# A nanobody against a Streptomycetaceae molybdopterin dinucleotide-binding domain-containing protein

An arginine stood out at this site, reaching from a strand of the target to meet a glutamate, a tyrosine and a tryptophan of the nanobody. The target was a molybdopterin dinucleotide-binding domain-containing protein from Streptomycetaceae, or possibly one domain of it.

Target sequence: MPAGYKHFFKLDSAKKVSGNTVVRVTPQTCKVNTENDEDVVYTPSGAARSLGFASGASVKVLRDTTTVKVAPKWLVNHELTNTPYFHYRVNGQNQITAMQEIYHP

Starting nanobody (VHH): EVQLVESGGGLVQTGGSLRLSCTASGSISTFTEIGWYRQVPGTQYELVAGIDKYGSIFYEDSVKGRFTISRDNAKNTLYLQMNSLKPEDTGMYYCAGWNKAPLKASWGQGTQVTVSS

Folding the sequences together gives this model.
Amino acid sequence: MPAGYKHFFKLDSAKKVSGNTVVRVTPQTCKVNTENDEDVVYTPSGAARSLGFASGASVKVLRDTTTVKVAPKWLVNHELTNTPYFHYRVNGQNQITAMQEIYHP
Amino acid sequence: EVQLVESGGGLVQTGGSLRLSCTASGSISTFTEIGWYRQVPGTQYELVAGIDKYGSIFYEDSVKGRFTISRDNAKNTLYLQMNSLKPEDTGMYYCAGWNKAPLKASWGQGTQVTVSS
């Protein structure tokens, strides 16, 4: 699990709505697999929901072991890893201010 | 393993143009995505422009209309035409290709672009 982050979601989809990027996400709980200390398990913790982005939001995705910054609109119709989990933060208006992809085999 | 080598960087004045080239040791058409990234030292790599395996093209907002990504699959070469350059375009520019299966990225060594006032 990434240090300093406590909020996770699985990215279900991204689309353009009136010129803005909107993501559909399923909130997750992150736990270390106690049967294999090397694995991390993500389990849905709430209903899927749609979120928009705050101005200047940071989106970081994995390219192998390298984290790269992309604009939120890049997520539309783009394939990521097999299971695209992110840690994220939102502002008081429930808009994403940061999301960073987490390596998960 | 596809190796990528960038060229075409240099020093140019504001409003000028540069054309970057990225020559691959193998086919670039098999990447899930290949594109240009830039970095100011000490900061995160930022995707500037990319082409996916279906031919869909992405541009970062600040470069859209000024930069044009293209490729020549027969020459295994990716290009970035950079017009109307601004000082904020200054950075090290990298060509990188990424595959989803197997999960792997190939990165070039970078070419410096410096835009003076």

All structures and outcomes here came from computer prediction, and none from an experiment. Numbering is sequential along each chain and follows no antibody scheme.

The arginine was target R63. It formed a salt bridge with binder E33, hydrogen-bonded to binder Y37 and lay against binder W98. The nanobody's framework residues Y45 and L47 paired backbone to backbone with target K69, while its F58 rested on target A71, K73 and W74, at the start of a helix. Each candidate was made from, and compared with, the best design so far, called the parent sequence.

## CDR3 near target D64, CDR2 on the helix

The first candidate carried K104->I in CDR3, and computed binding went down. The lysine had only grazed target D64, yet with isoleucine the nanobody could not be placed reliably. A loose attraction between opposite charges may have been lost, although so faint a contact explained little.

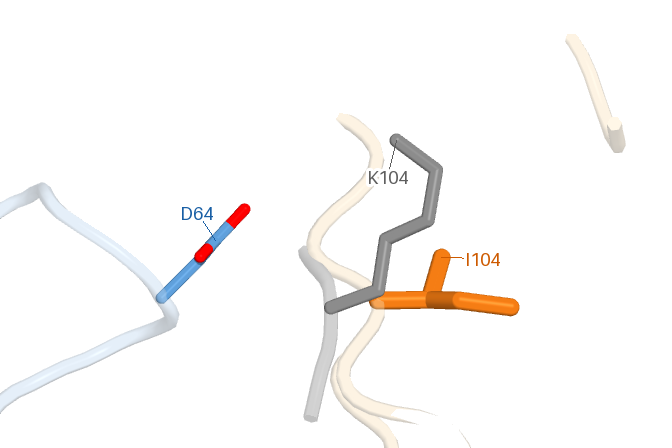
K104->I near target D64, with the variant laid onto the parent's pose, the old side chain in gray, the new one in orange and the target in blue. In every panel, a dashed line is a polar contact in that particular model; the discussion ignores those that don't recur across predictions.

Pairing F58->Y in CDR2 with K104->R was computed to be unfavorable. Binder F58 had covered target A71, K73 and W74, but no dependable complex emerged to show what tyrosine did there. Both changes were conservative, keeping a ring and a positive charge, and their effects could not be separated.

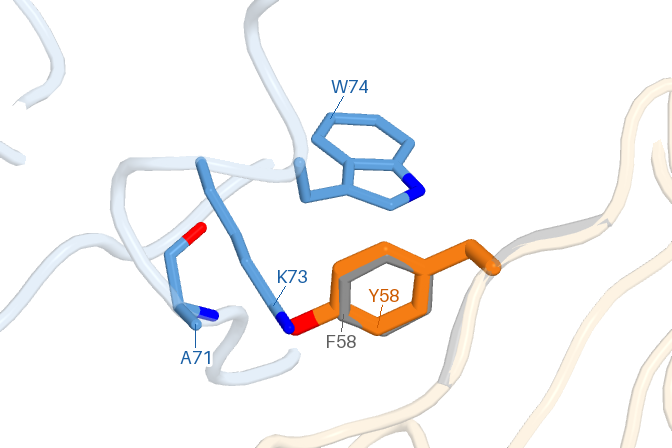
F58->Y beside target A71, K73 and W74, with the variant superimposed on the parent's pose.

## Around target R63

With E33->D in CDR1, computed binding stayed about level, and the parent sequence was kept. Glutamate had bridged to target R63 and both touched and hydrogen-bonded to target H78. Aspartate, one carbon shorter, lost the salt bridge but kept the histidine contacts and added a hydrogen bond to target N77, which may have compensated.

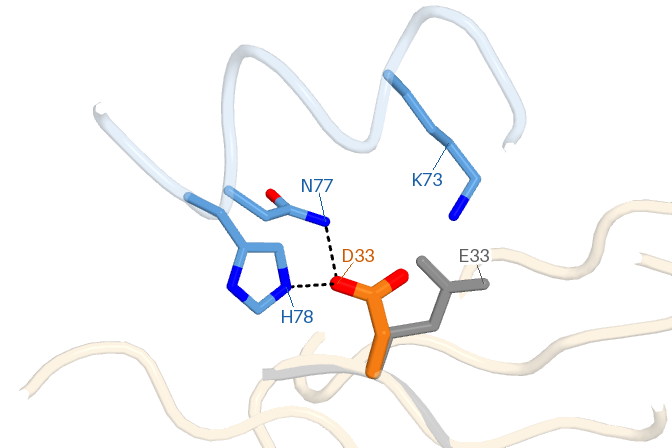
E33->D with target K73, N77 and H78, the old binder laid onto the new pose.

The next candidate combined F58->N, W98->R and K100->L. Computed binding fell sharply, and the model found no convincing placement. Two binder rings were gone, F58 from the helix and W98 from target R63, whereas K100 had merely brushed target E79, L80 and T81. An arginine facing another arginine could have been repelled, but no single change could be blamed.

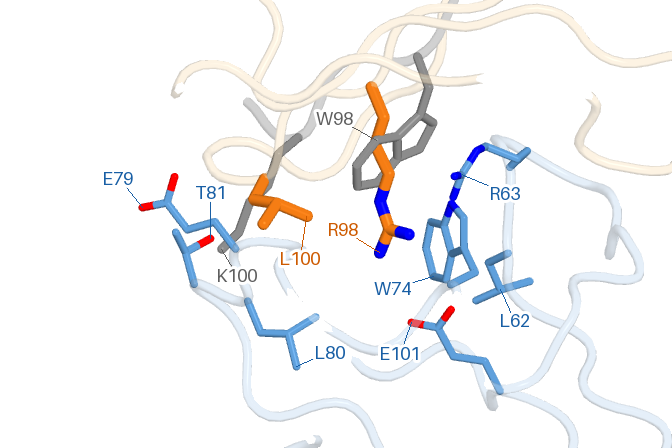
W98->R and K100->L among target residues including R63, W74, E79, L80 and T81.

## The target helix and the loop after it

Y59->V in CDR2 came with P102->T in CDR3, and computed binding went up. Binder position 59 skimmed target K73 before and after, and position 102 had no lasting contact in either form. The gains lay elsewhere: binder T32 and W98 now met target E79, and binder Q44 met target K60. This suggested an indirect effect on loop shape or docking angle. Both changes entered the parent sequence.

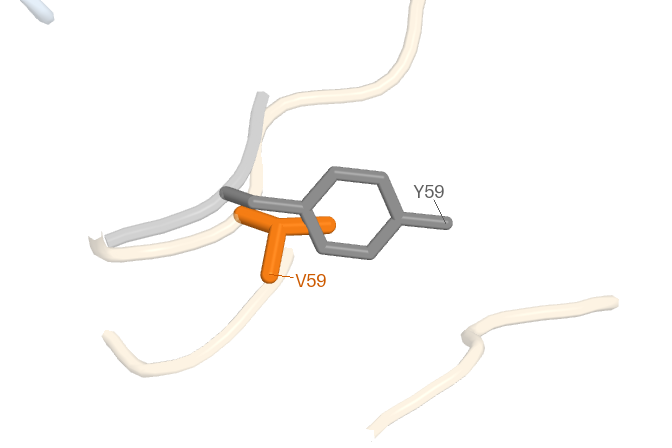
Y59->V, with no target residue near enough to be drawn.

Made alone on this new parent, F58->Y left computed binding essentially unchanged and was not adopted. Either ring lay against target K73 and W74, and the added hydroxyl found no evident partner. Binder W98 lost its contact with target E79 at no clear cost.

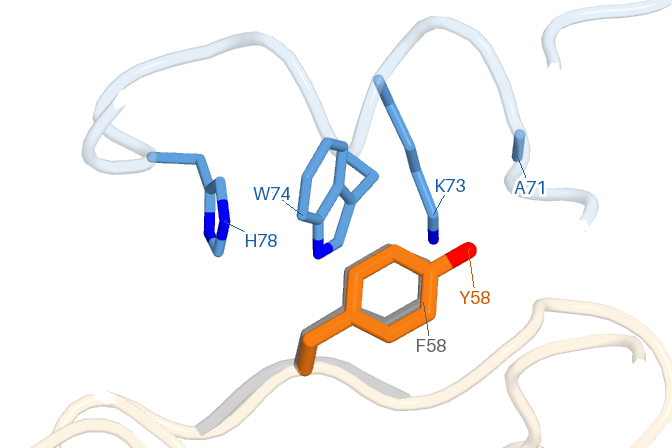
F58->Y next to target A71, K73, W74 and H78.

V59->T was computed to be about neutral, so valine stayed. The two side chains have nearly the same shape, and each made only glancing contact with target K73. Exchanging a methyl for a hydroxyl apparently mattered little there.

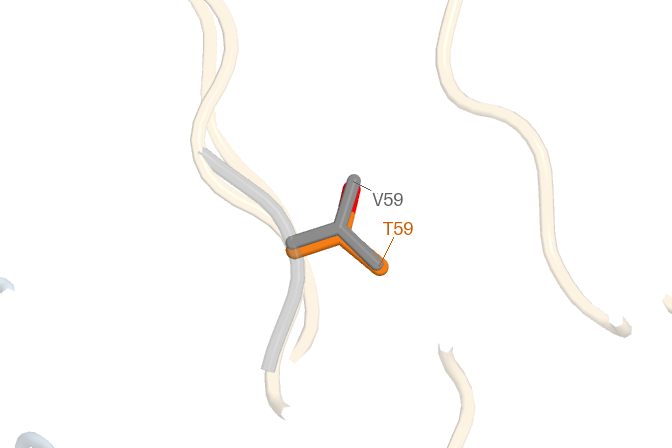
V59->T, with no target residue within drawing range.

Computed binding went down with F58->V. Valine still touched target K73 and W74 and even added H78, while binder W98 lost target L80. A small branched side chain probably could not cover the helix as a flat ring did, even with more neighbours in reach.

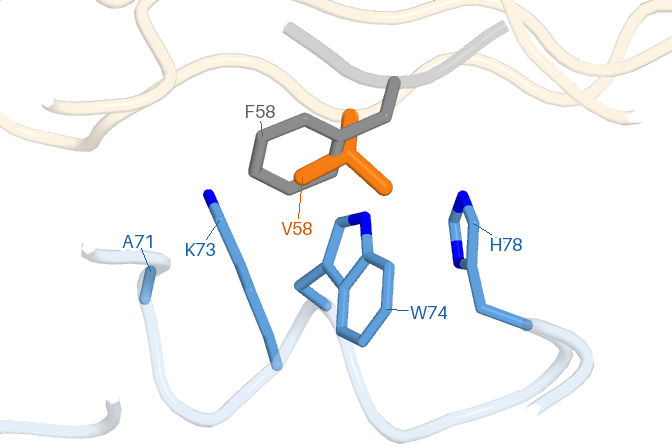
F58->V against target A71, K73, W74 and H78.

E33->R together with Y54->T was computed to be strongly unfavorable. Binder E33 had been paired with target R63, Y54 had no stable partner, and the variant's position on the target was uncertain. Reversing the charge opposite an arginine was the likelier cause, though this candidate did not isolate it.

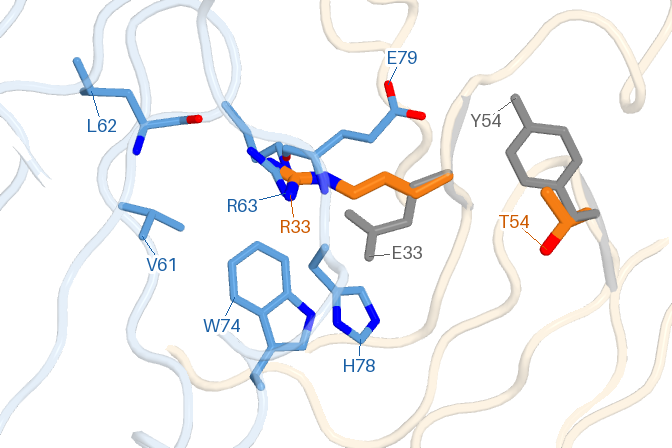
E33->R and Y54->T laid onto the parent's pose, with target residues including R63, W74, H78 and E79.

The CDR2 change D52->T raised computed binding and was carried forward. Aspartate had made no consistent contact, whereas threonine lightly touched target N77 and H78. Binder E33 also settled against target W74, while binder Q44 left target K60. Removing a negative charge close to the binder's own E33 may have let this patch sit more comfortably on the end of the helix.

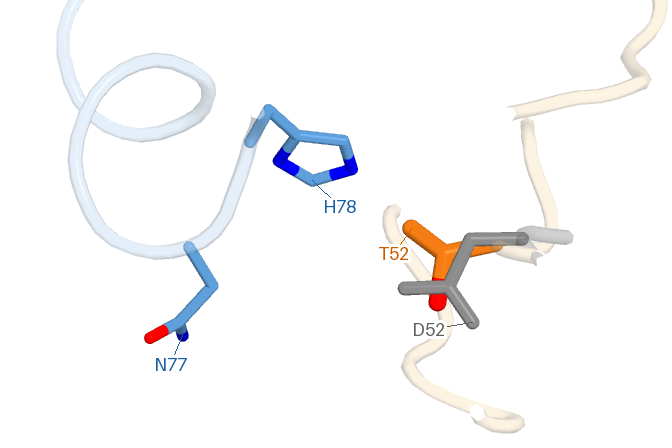
D52->T beside target N77 and H78.

## CDR1 and CDR3 at target R63 and D64

E33->Q sent computed binding steeply down. In the parent sequence, the glutamate held the salt bridge to target R63 and hydrogen bonds to target W74 and H78. With glutamine, no trustworthy arrangement was predicted. Because glutamine keeps the size and drops the charge, while aspartate had been tolerated earlier, the negative charge seemed to matter more than the exact salt bridge.

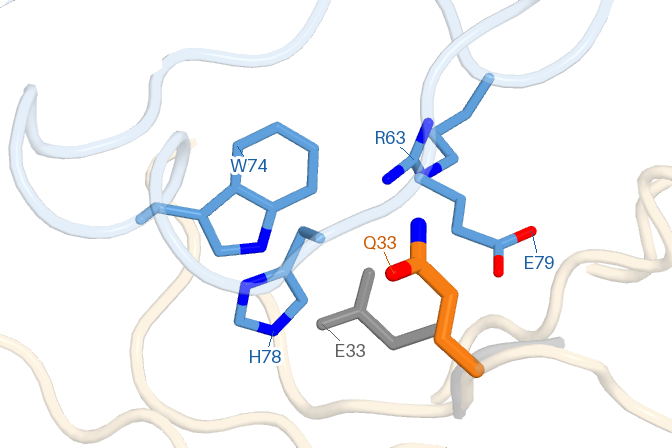
E33->Q overlaid on the parent's pose, with target R63, W74, H78 and E79.

A candidate bearing T32->D and A105->G was computed to be highly unfavorable. Binder T32 had rested on target E79, but aspartate made no regular contact, perhaps because the two acids repelled. Binder A105 had leaned on target R63 and made a backbone hydrogen bond to target D64, whereas glycine only grazed that aspartate. Binder W98 also lost target E79 and L80. Either change could have been responsible.

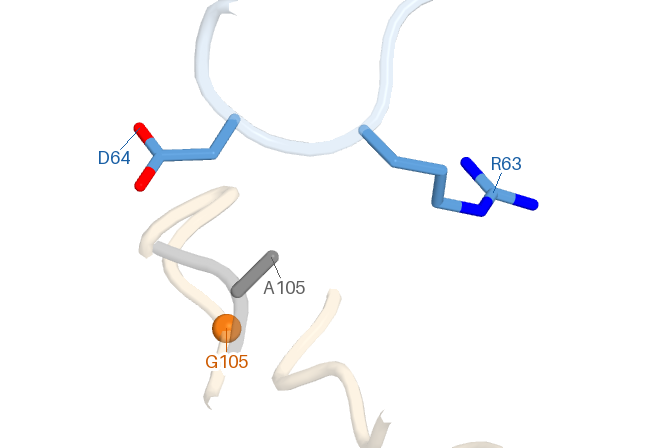
A105->G next to target R63 and D64.

## CDR2 at the start of the helix

F58->L lowered computed binding. Leucine kept target K73 and W74 but lost A71. Elsewhere, binder E33 no longer packed against target W74, nor binder Y45 against target V68. Binder K64 moved away from the like charge of target K73, evidently without making up the difference. As with valine, a hydrophobic side chain seemed insufficient without the ring.

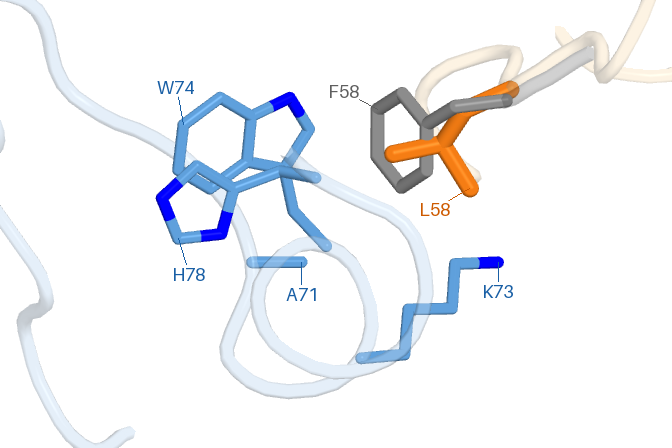
F58->L facing target A71, K73, W74 and H78.

When Y54->G, F58->Y and V59->Y were combined, computed binding rose, and the candidate became the parent sequence. Binder Y58 kept the phenylalanine's contacts, added target H78 and hydrogen-bonded to the backbone of target A71. Binder position 59, now back to its original tyrosine, kept a backbone hydrogen bond to target K73, and G54 gave up a faint touch on target E79. Binder Q44 gained target T67 and binder L103 gained target N82, while the binder's E33 and W98 lost their packing on target W74 and E79, respectively. The new hydrogen bond plausibly helped, but F58->Y alone had been neutral in an earlier parent, so the gain belonged to the combination.

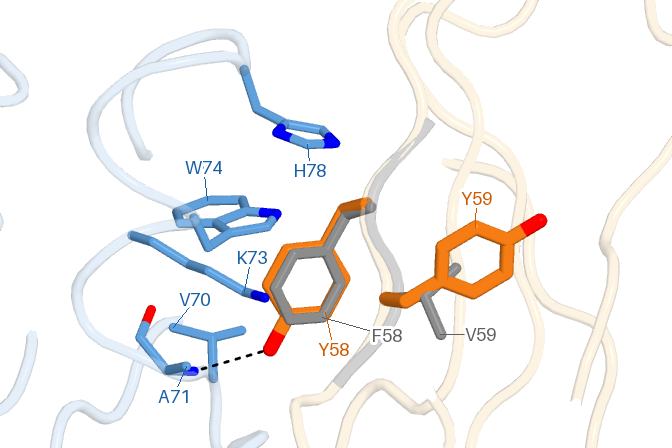
F58->Y and V59->Y with target V70, A71, K73, W74 and H78.

## The CDRs along the target's loops

The changes T32->S, L103->I and K104->L together brought computed binding down. Binder position 32 had no persistent contact either way. Binder position 103 traded target N82 for the target's own Y103, and L104 lost the lysine's light touch on target D64. Binder Y37 and W107 gained contacts with target R63, but binder Q44 lost its packing on target T67. The result echoed the earlier replacements of binder K104, without singling that change out.

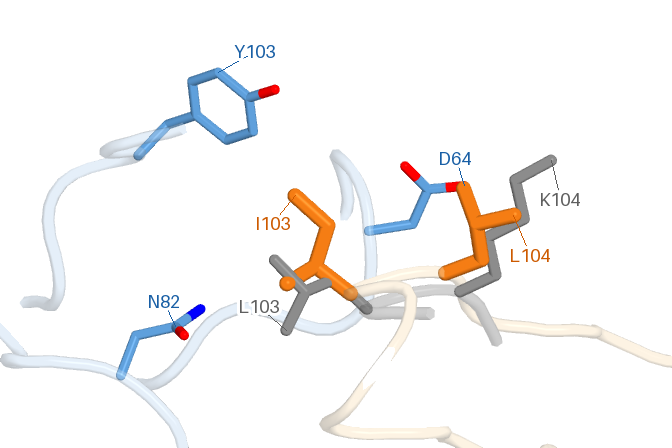
L103->I and K104->L near target D64, N82 and Y103.

With T32->R and Y58->F, computed binding dropped by a large margin. Binder F58 kept target K73 and W74 but lost H78 and both the packing and the hydrogen bond at target A71. Binder R32 reached target E79, though without a salt bridge. Binder E33 regained packing on target W74, and binder L103 left target N82. The missing hydroxyl, the bulky arginine or both may have unsettled the fit.

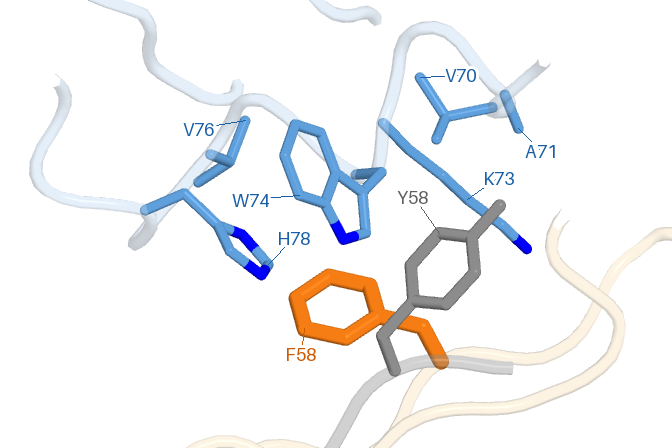
Y58->F among target V70, A71, K73, W74, V76 and H78.

## The whole interface

The best design overall: EVQLVESGGGLVQTGGSLRLSCTASGSISTFTEIGWYRQVPGTQYELVAGITKGGSIYYEDSVKGRFTISRDNAKNTLYLQMNSLKPEDTGMYYCAGWNKATLKASWGQGTQVTVSS

It differed from the start by D52->T, Y54->G, F58->Y and P102->T. Its computed binding was far better than that of the starting nanobody, and its interface was predicted with confidence.

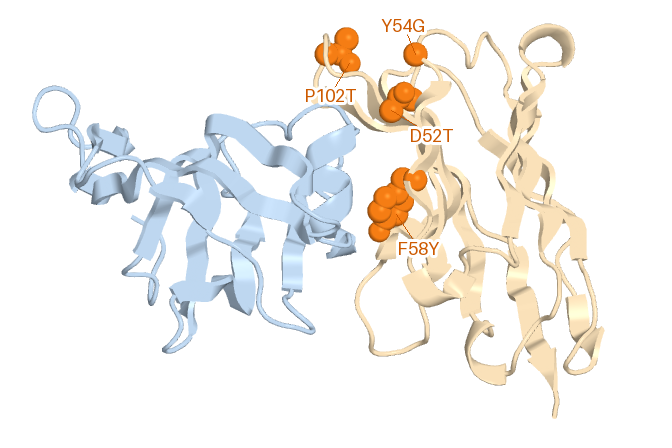
The final complex, with the target in pale blue, the binder in pale orange and the side chains that differ from the start as orange spheres.

Much of the modelled interface rested on the binder's framework, which was never varied. Its Y45 and L47 paired with the backbone of target K69, its Y37, Y45 and W107 covered target V68, and its D61 formed a salt bridge with target K73.

Around target R63, the predictions favored an acidic side chain at binder position 33, with W98 and A105 lying against the arginine, although those two were only replaced alongside other changes. On the target's A71, K73 and W74 patch, they favored an aromatic ring at binder position 58, a tyrosine in the final setting. Near target H78, they preferred neutral threonine to aspartate at binder position 52. Binder position 59 accepted tyrosine, valine or threonine.

The predictions argued against removing the negative charge at binder position 33, putting valine or leucine at 58, or exchanging K104 for a hydrophobic residue. More tentatively, since the evidence came from combined changes, they also disfavored a charge of either sign at binder position 32, glycine at 105, and arginine at 33 or 98, opposite the target's own R63.